Target, a C-type lysozyme inhibitor domain-containing protein from Burkholderiaceae: MKRLLACTLAMLGAQAAFAMPLTVPQIQTASTQTTRYDCKGGKSVTVLYTNTRNHQSFAALTVDGRKLLFVNVIAGSGAKYVADQYTWWTKGPQANLYDEMAAKDSSPLLADCETRKK

Starting design, a 77-residue minibinder with two helices: SWEREELLEAYRERRDAAQEQFVEFTAELEAEIEESGSPAEREEIREVEEDAIFEFVEAMLEERDEFLEQWRELEAS

A model of the two together, with the target as the first chain:
Amino acid sequence: MKRLLACTLAMLGAQAAFAMPLTVPQIQTASTQTTRYDCKGGKSVTVLYTNTRNHQSFAALTVDGRKLLFVNVIAGSGAKYVADQYTWWTKGPQANLYDEMAAKDSSPLLADCETRKK
Amino acid sequence: SWEREELLEAYRERRDAAQEQFVEFTAELEAEIEESGSPAEREEIREVEEDAIFEFVEAMLEERDEFLEQWRELEAS
């Protein structure tokens, strides 16, 4: 019984874990844009880009079934967004999703993503 | 490895604790905004909230970068 209770509590804690605790009401948005990407292997992702009044930039997307809020960080090229172990890196219409905890030389989780054109 | 798993657990505990403190702090600020009868006071509180969000994001980015550096060092060894 004590082991089952400990496992239940651990699962509840894991379910509540967020890469970023910010919610939309706490972020005073100045602009938003939804962009759809088609990726290698028939995969796709939809990203909501948000800019705040104080010039912070965020990217919201689903990774492994969970919505994550990525924070823009300084990069030498393109736009780099991070959430927990993940990196969403855009360069013009192209982007990749990386798992920074993955082994050296691992492929991106989402590779060769490109903005969907109409 | 056992060392990498402990490193990861420690990082997640610090992240979650910081997130809880941040959520509590911003909830208090939002309550003050709701109770304020002054537009000027509400704007001042929102500026404090914006600064708190920025500081929290910076702190979490530093924790994340340090964790990933240590994670990769254990992998290379």

The site spans target strands bearing Phe58, Val71 and Val82, and loops bearing Arg53, Asn54, Asp84, Glu100 and Met101. All structures and binding outcomes here are model predictions, with no experimental measurement behind them. Edits are made in the binder, and each mutant is compared with the parent sequence, the best design up to that point.

The first mutant carries R64Q, W71F and E75P, all in helix 2. Arg64 lies against target Val82 and Asp84 and hydrogen bonds to Thr87 and the backbone of Asp84 and Tyr86. Trp71 packs and hydrogen bonds with target Met101, while Glu75 only grazes the target. The calculation strongly disfavors the mutant and finds no reliable pose. Glutamine may be a poor substitute for arginine's branched, charged tip, though proline could also disturb the helix end.

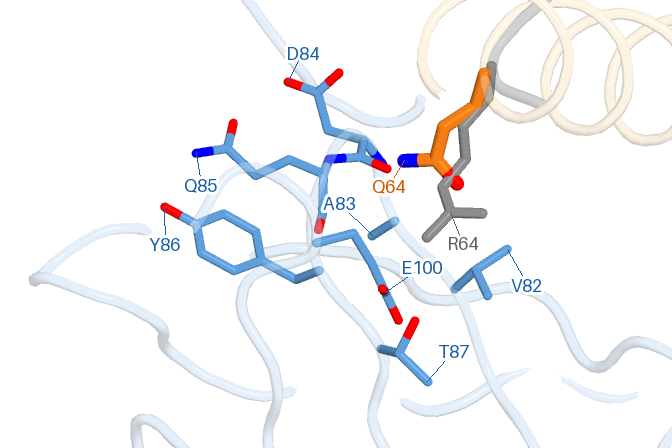
R64Q, overlaid on the parent's pose near target Val82, Asp84, Tyr86 and Thr87, with the old side chain gray, the new one orange and target residues blue. Throughout, dashed lines are the polar contacts of just the one model drawn; the text goes by what most predictions agree on, which may be fewer bonds.

Y11F, E49F and F56W alter a hydrogen bond donor to target Asp84, a glutamate skimming target Gln26 and a ring resting on target Met20. Computed binding is essentially unchanged, and the parent sequence stays. In a shifted pose, Phe11 lies against target Asp84, Phe49 against Pro25, Ile27 and Gln28, and Trp56 against Leu22. The new packing may simply offset the lost hydrogen bond.

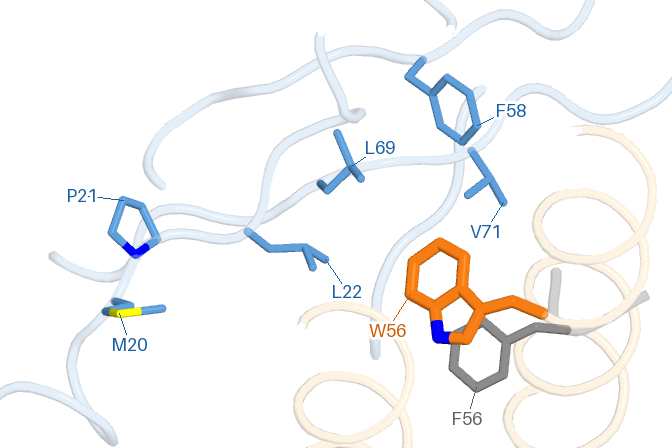
F56W, with target Met20, Leu22, Phe58 and Leu69.

R12I, R15K and R64Q replace three arginines. In helix 1, Arg12 brushes target Gln85 and Arg15 forms a salt bridge with target Asp84, the residue whose backbone Arg64 engages. By the model, this mutant is far less likely to bind. It cannot be placed with confidence, plausibly because the edits weaken the hold on the Asp84 loop from both helices.

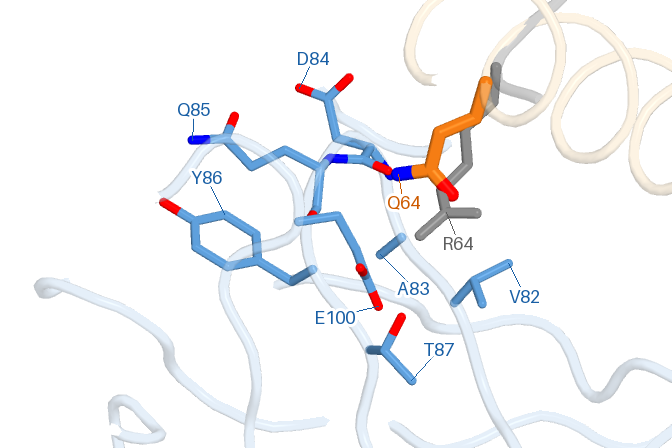
R64Q, overlaid on the parent's pose beside target Asp84, Tyr86 and Thr87.

In the mutant with R12A, I53R and L68F, the original residues graze target Gln85, pack on Leu22 and pack on Glu100, respectively. The combination is computed to be highly unfavorable, with no dependable pose. A charge at the nonpolar contact of position 53 is a likely cost, although the bulkier ring at 68 may contribute.

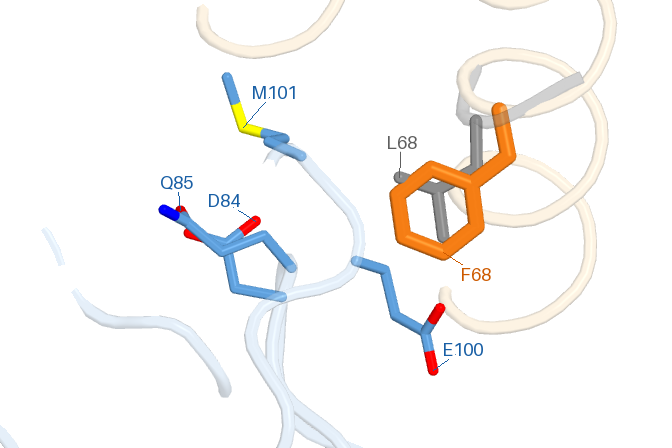
L68F, overlaid on the parent's pose near target Gln85, Glu100 and Met101.

E50P and R64K change the salt bridge partner of target Arg53 and the arginine at the target's Asp84 loop. The mutant is strongly disfavored by the calculation, and its placement is uncertain. Lysine keeps the charge but lacks arginine's spread of hydrogen bond donors, and a mid-helix proline could be damaging by itself.

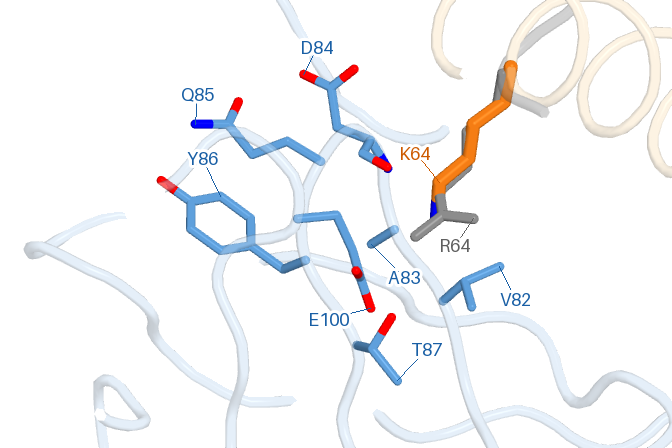
R64K, overlaid on the parent's pose with target Val82, Asp84, Tyr86 and Thr87.

Q19H, E50Q and L68T affect residues that rest on target Pro21, pair with Arg53 and lie against Glu100, respectively. The model makes binding much less likely and settles on no clear pose. Neutralizing position 50 removes a charge attraction, and threonine is shorter and less suited to helices than leucine, so either could matter.

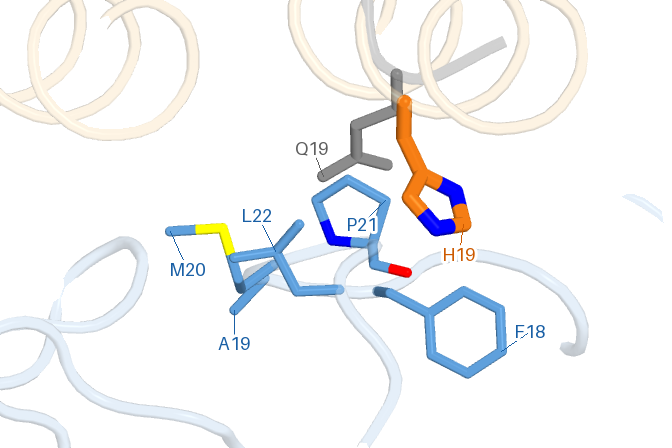
Q19H, overlaid on the parent's pose near target Met20, Pro21 and Leu22.

L8M changes a leucine that packs on target Met101, and R64Y accompanies it at the arginine bonded to the target's Asp84 loop. The pair is computed to be very unfavorable, leaving no trustworthy pose. Methionine is a mild substitution, so suspicion falls on tyrosine, whose rigid, neutral ring is unlikely to reproduce arginine's bonds.

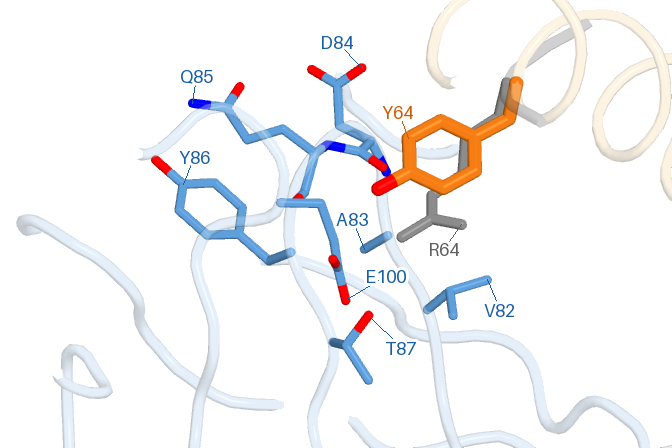
R64Y, overlaid on the parent's pose beside target Val82, Asp84 and Tyr86.

R15N and E50Y replace the salt bridge partners of target Asp84 and Arg53, while D16Q changes a residue with no lasting contact. The calculation disfavors this mutant by a wide margin. The pose shifts, with Asn15 hydrogen bonding to target Asp84 and Tyr50 lying against target Gln28 and Asn54, bonded to the latter through backbone. These neutral contacts apparently do not make up for the lost charge pairs.

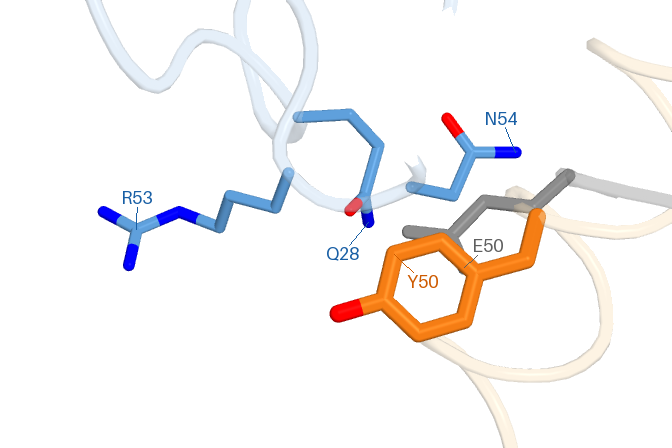
E50Y, with target Gln28, Arg53 and Asn54.

F56Y adds a hydroxyl to the ring on target Met20, and R64H shortens the side chain that reaches target Asp84, Tyr86 and Thr87. Binding is far less likely, by the model, and no pose is well defined. Histidine is mostly neutral and probably cannot span those partners, though the added hydroxyl may also carry a cost.

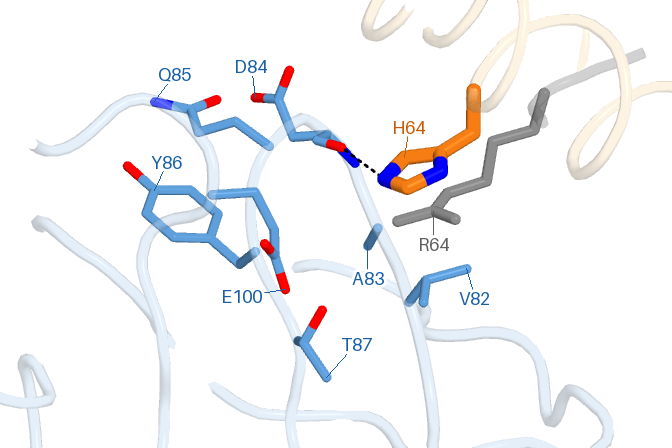
R64H, with target Val82, Asp84, Tyr86 and Thr87.

E50D shortens the acid paired with target Arg53, and W71F replaces the ring that packs on target Met101 and bonds to its backbone. The mutant is favored by the calculation and becomes the parent sequence. In a shifted pose, Asp50 keeps the salt bridge, packs on target Arg53 and Asn54, and gains a backbone hydrogen bond with Asn54. Phe71 retains only the packing. Binder Arg12 now pairs with target Asp84, despite nearing Arg66, while binder Arg64 releases target Thr87. The shorter acid may seat the helix more closely, but neither edit is tested alone.

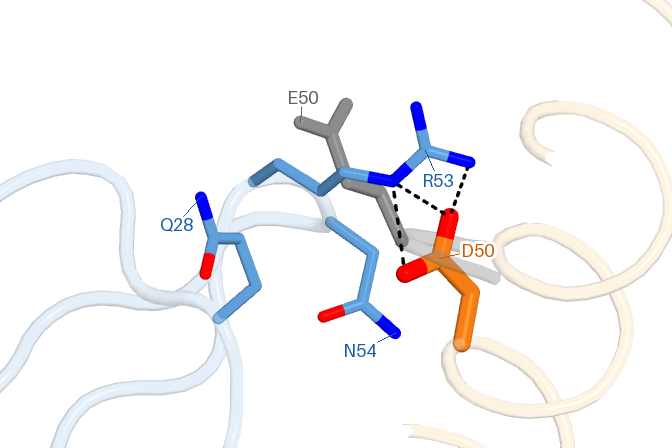
E50D, with target Gln28, Arg53 and Asn54.

On this background, R15L removes a salt bridge partner of target Asp84, L29F changes a residue without steady contact, and L68M alters one that skims target Gln85 and Glu100. The result is computed to be strongly unfavorable. The binder adopts a different pose, in which none of the new residues holds a contact. Losing the charge at position 15 is a plausible cause.

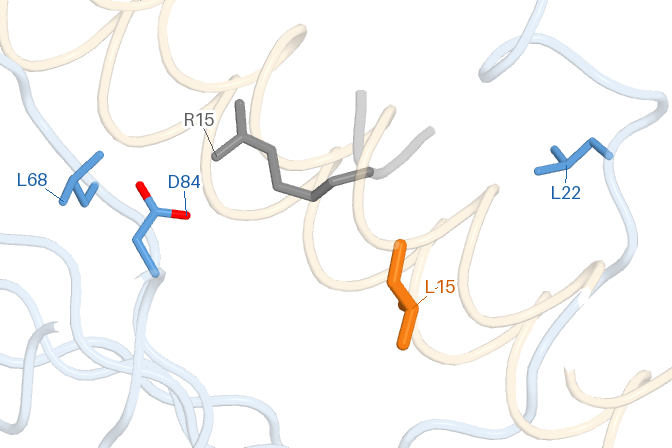
R15L, with target Leu22, Leu68 and Asp84.

Y11I and E28S replace the tyrosine that packs and hydrogen bonds with target Asp84 and a glutamate resting on target Met11. The model rates this mutant less likely to bind. Ile11 hardly reaches the target and Ser28 has no stable contact. As the pose shifts, binder Arg12 loses its bridge to target Asp84 and binder Arg64 its bond to target Tyr86, so a looser hold on this loop may be responsible.

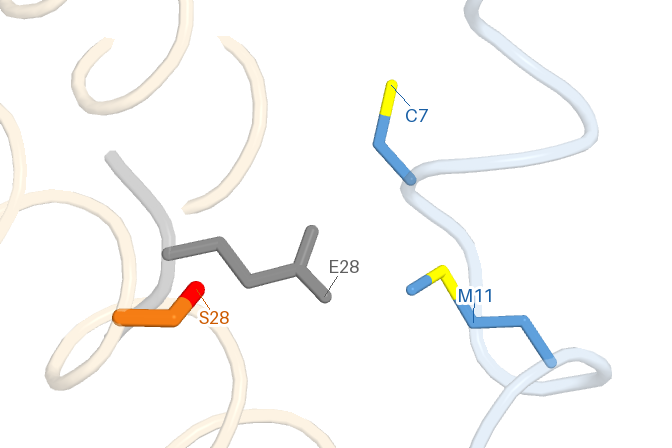
E28S, with target Cys7 and Met11.

R46N changes a residue lying against target Arg53, and R64G strips away the side chain that covers target Val82 to Asp84 and bonds to the nearby backbone. The calculation strongly disfavors the pair. Asn46 still touches target Arg53, but Gly64 contacts nothing steadily, and binder Tyr11 and Phe67 lose interactions with the same target loop. This points to position 64, where glycine may also weaken the helix.

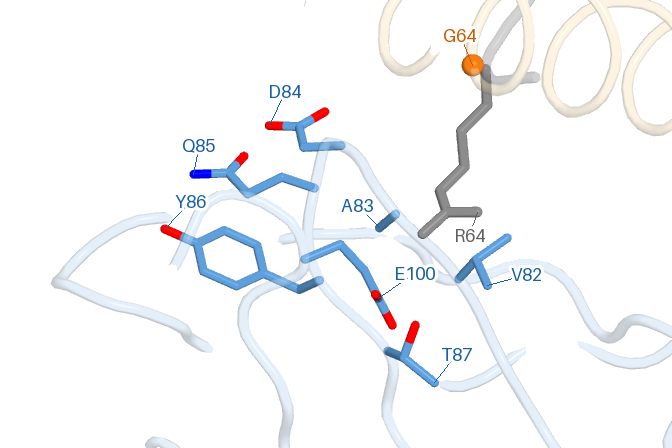
R64G, with target Val82, Ala83, Asp84 and Tyr86.

E32P and E43N replace glutamates that pack on target Leu4 and pair with target Arg53, respectively. The change is computed to be unfavorable. Neither new residue keeps a contact, and the shifted pose brings binder Arg46 close to the like charge of target Arg53. Proline may distort helix 1, whose contacts with target Ile27 and Gln28 are partly lost.

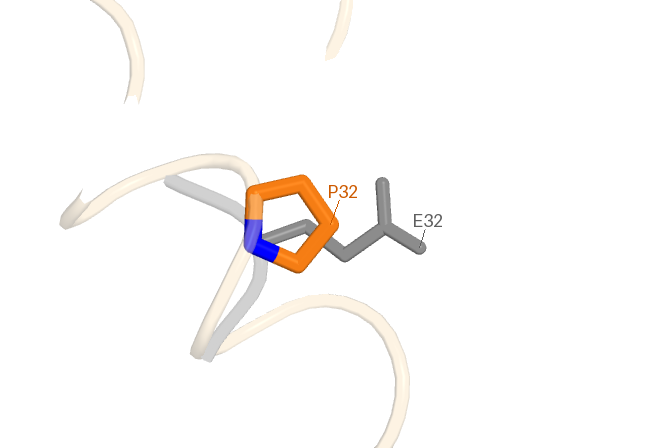
E32P, with the earlier binder overlaid on the new pose and no target residue near enough to draw.

Y11R and E43Q alter the tyrosine on target Asp84 and, again, the glutamate paired with target Arg53. By the model, the mutant is about as likely to bind as the parent sequence, which is retained. Both new residues lack steady contacts, but in the shifted pose binder Asp16 pairs with target Arg66, and binder Arg15 trades its Asp84 salt bridge for packing there and a bond to the target Leu69 backbone. These contacts may compensate, suggesting that neither Tyr11 nor Glu43 is indispensable.

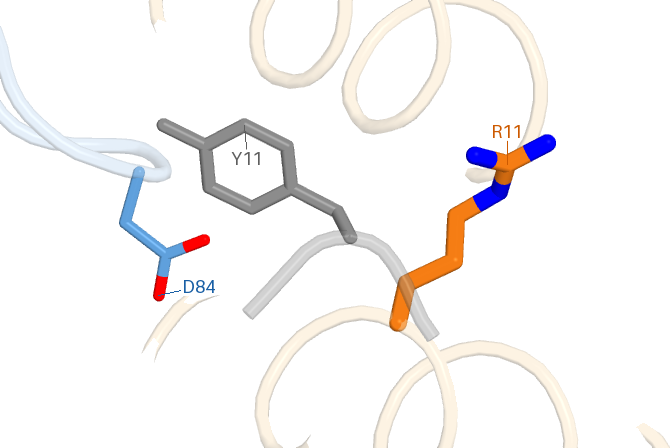
Y11R, with target Asp84.

F54D, L61I and E66K all fall in helix 2. Phe54 grazes target Asn54 and Gln56, Leu61 packs on target Val71 and Val73, and Glu66 has no regular contact. This mutant is more likely to bind, by the model, and becomes the parent sequence. Binder Asp54 hydrogen bonds to target Asn54 and Gln56, Ile61 keeps both valine contacts, and Lys66 stays clear of the target. Binder Phe56 also gains packing on target Phe58. An acceptor facing amide side chains is the most apparent advantage, though the edits' contributions cannot be separated.

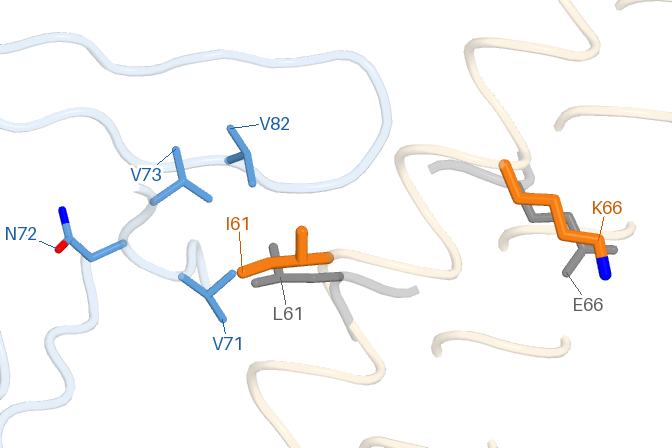
L61I and E66K, with target Val71, Asn72, Val73 and Val82.

R4F, R12Q and D50A replace an arginine skimming target Met101, the arginine paired with target Asp84, and the aspartate held by target Arg53 and Asn54. The mutant is disfavored by the calculation. Phe4 makes no steady contact, Gln12 only brushes target Asp84, and Ala50 keeps its packing and backbone bond with target Asn54 but loses Arg53. The missing salt bridges probably account for the decline.

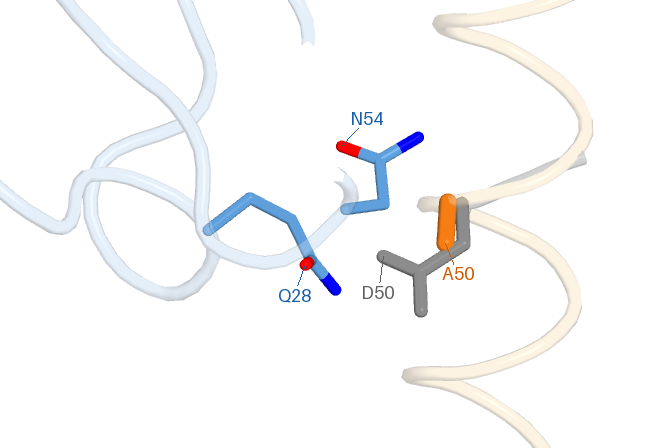
D50A, with the earlier binder overlaid on the new pose, near target Gln28 and Asn54.

R46I changes a residue packed on target Thr29 and Arg53, and R64Q replaces the arginine engaging target Val82, Asp84, Tyr86 and Thr87. The combination is computed to be markedly unfavorable. In a shifted pose, Ile46 makes a backbone bond with target Gln28, while Gln64 keeps Val82 and the backbone bonds but loses Thr87 and the packing on Asp84. Binder Tyr11 and Glu43 also lose polar contacts. Backbone bonds alone seem insufficient at position 64, where arginine's charge and reach may matter too.

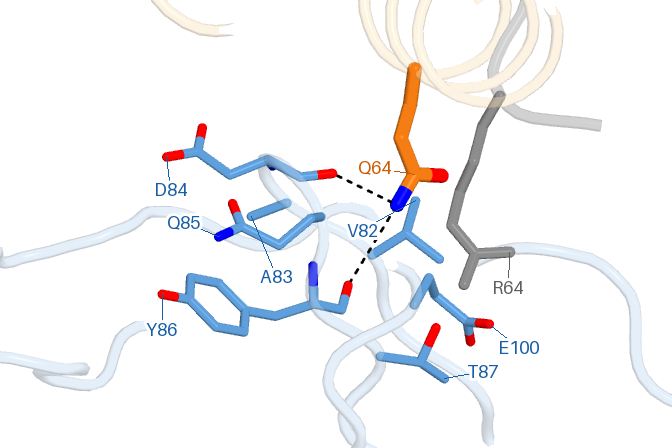
R64Q, with target Val82, Asp84, Tyr86 and Thr87.

The best design carries E50D, F54D, L61I, E66K and W71F. It is strongly favored over the starting design by the calculation, and its interface is predicted with confidence.

Final sequence: SWEREELLEAYRERRDAAQEQFVEFTAELEAEIEESGSPAEREEIREVEDDAIDEFVEAMIEERDKFLEQFRELEAS

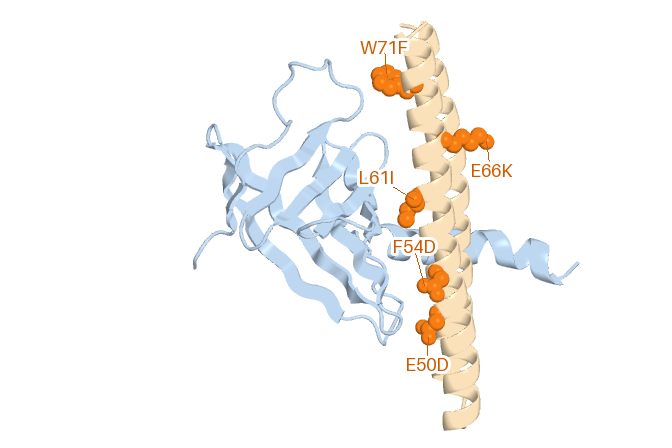
The final complex, with the target pale blue, the binder pale orange and side chains that differ from the start as orange spheres.

The predictions favor a binder that grips two polar regions of this target with nonpolar packing between them. At the target's Asp84 loop, they favor arginine at binder position 64. Every mutant replacing it is strongly disfavored, although each also carries other edits. Binder Arg12 and Arg15 add salt bridges to target Asp84, with support from the more replaceable Tyr11. At target Arg53, Asn54 and Gln56, short acids at binder positions 50 and 54 are preferred, while Glu43 appears optional.

Between these regions, binder Ile53, Phe56, Val57, Met60 and Ile61 provide nonpolar cover for the target surface around Phe58, Leu69, Val71 and Val73. Further along, binder Phe67 and Phe71 rest on target Met101, and Leu68 lies against target Gln85 and Glu100. The predictions argue against replacing Arg64 or Arg15, neutralizing position 50, placing a charge at position 53, or introducing proline into the helices.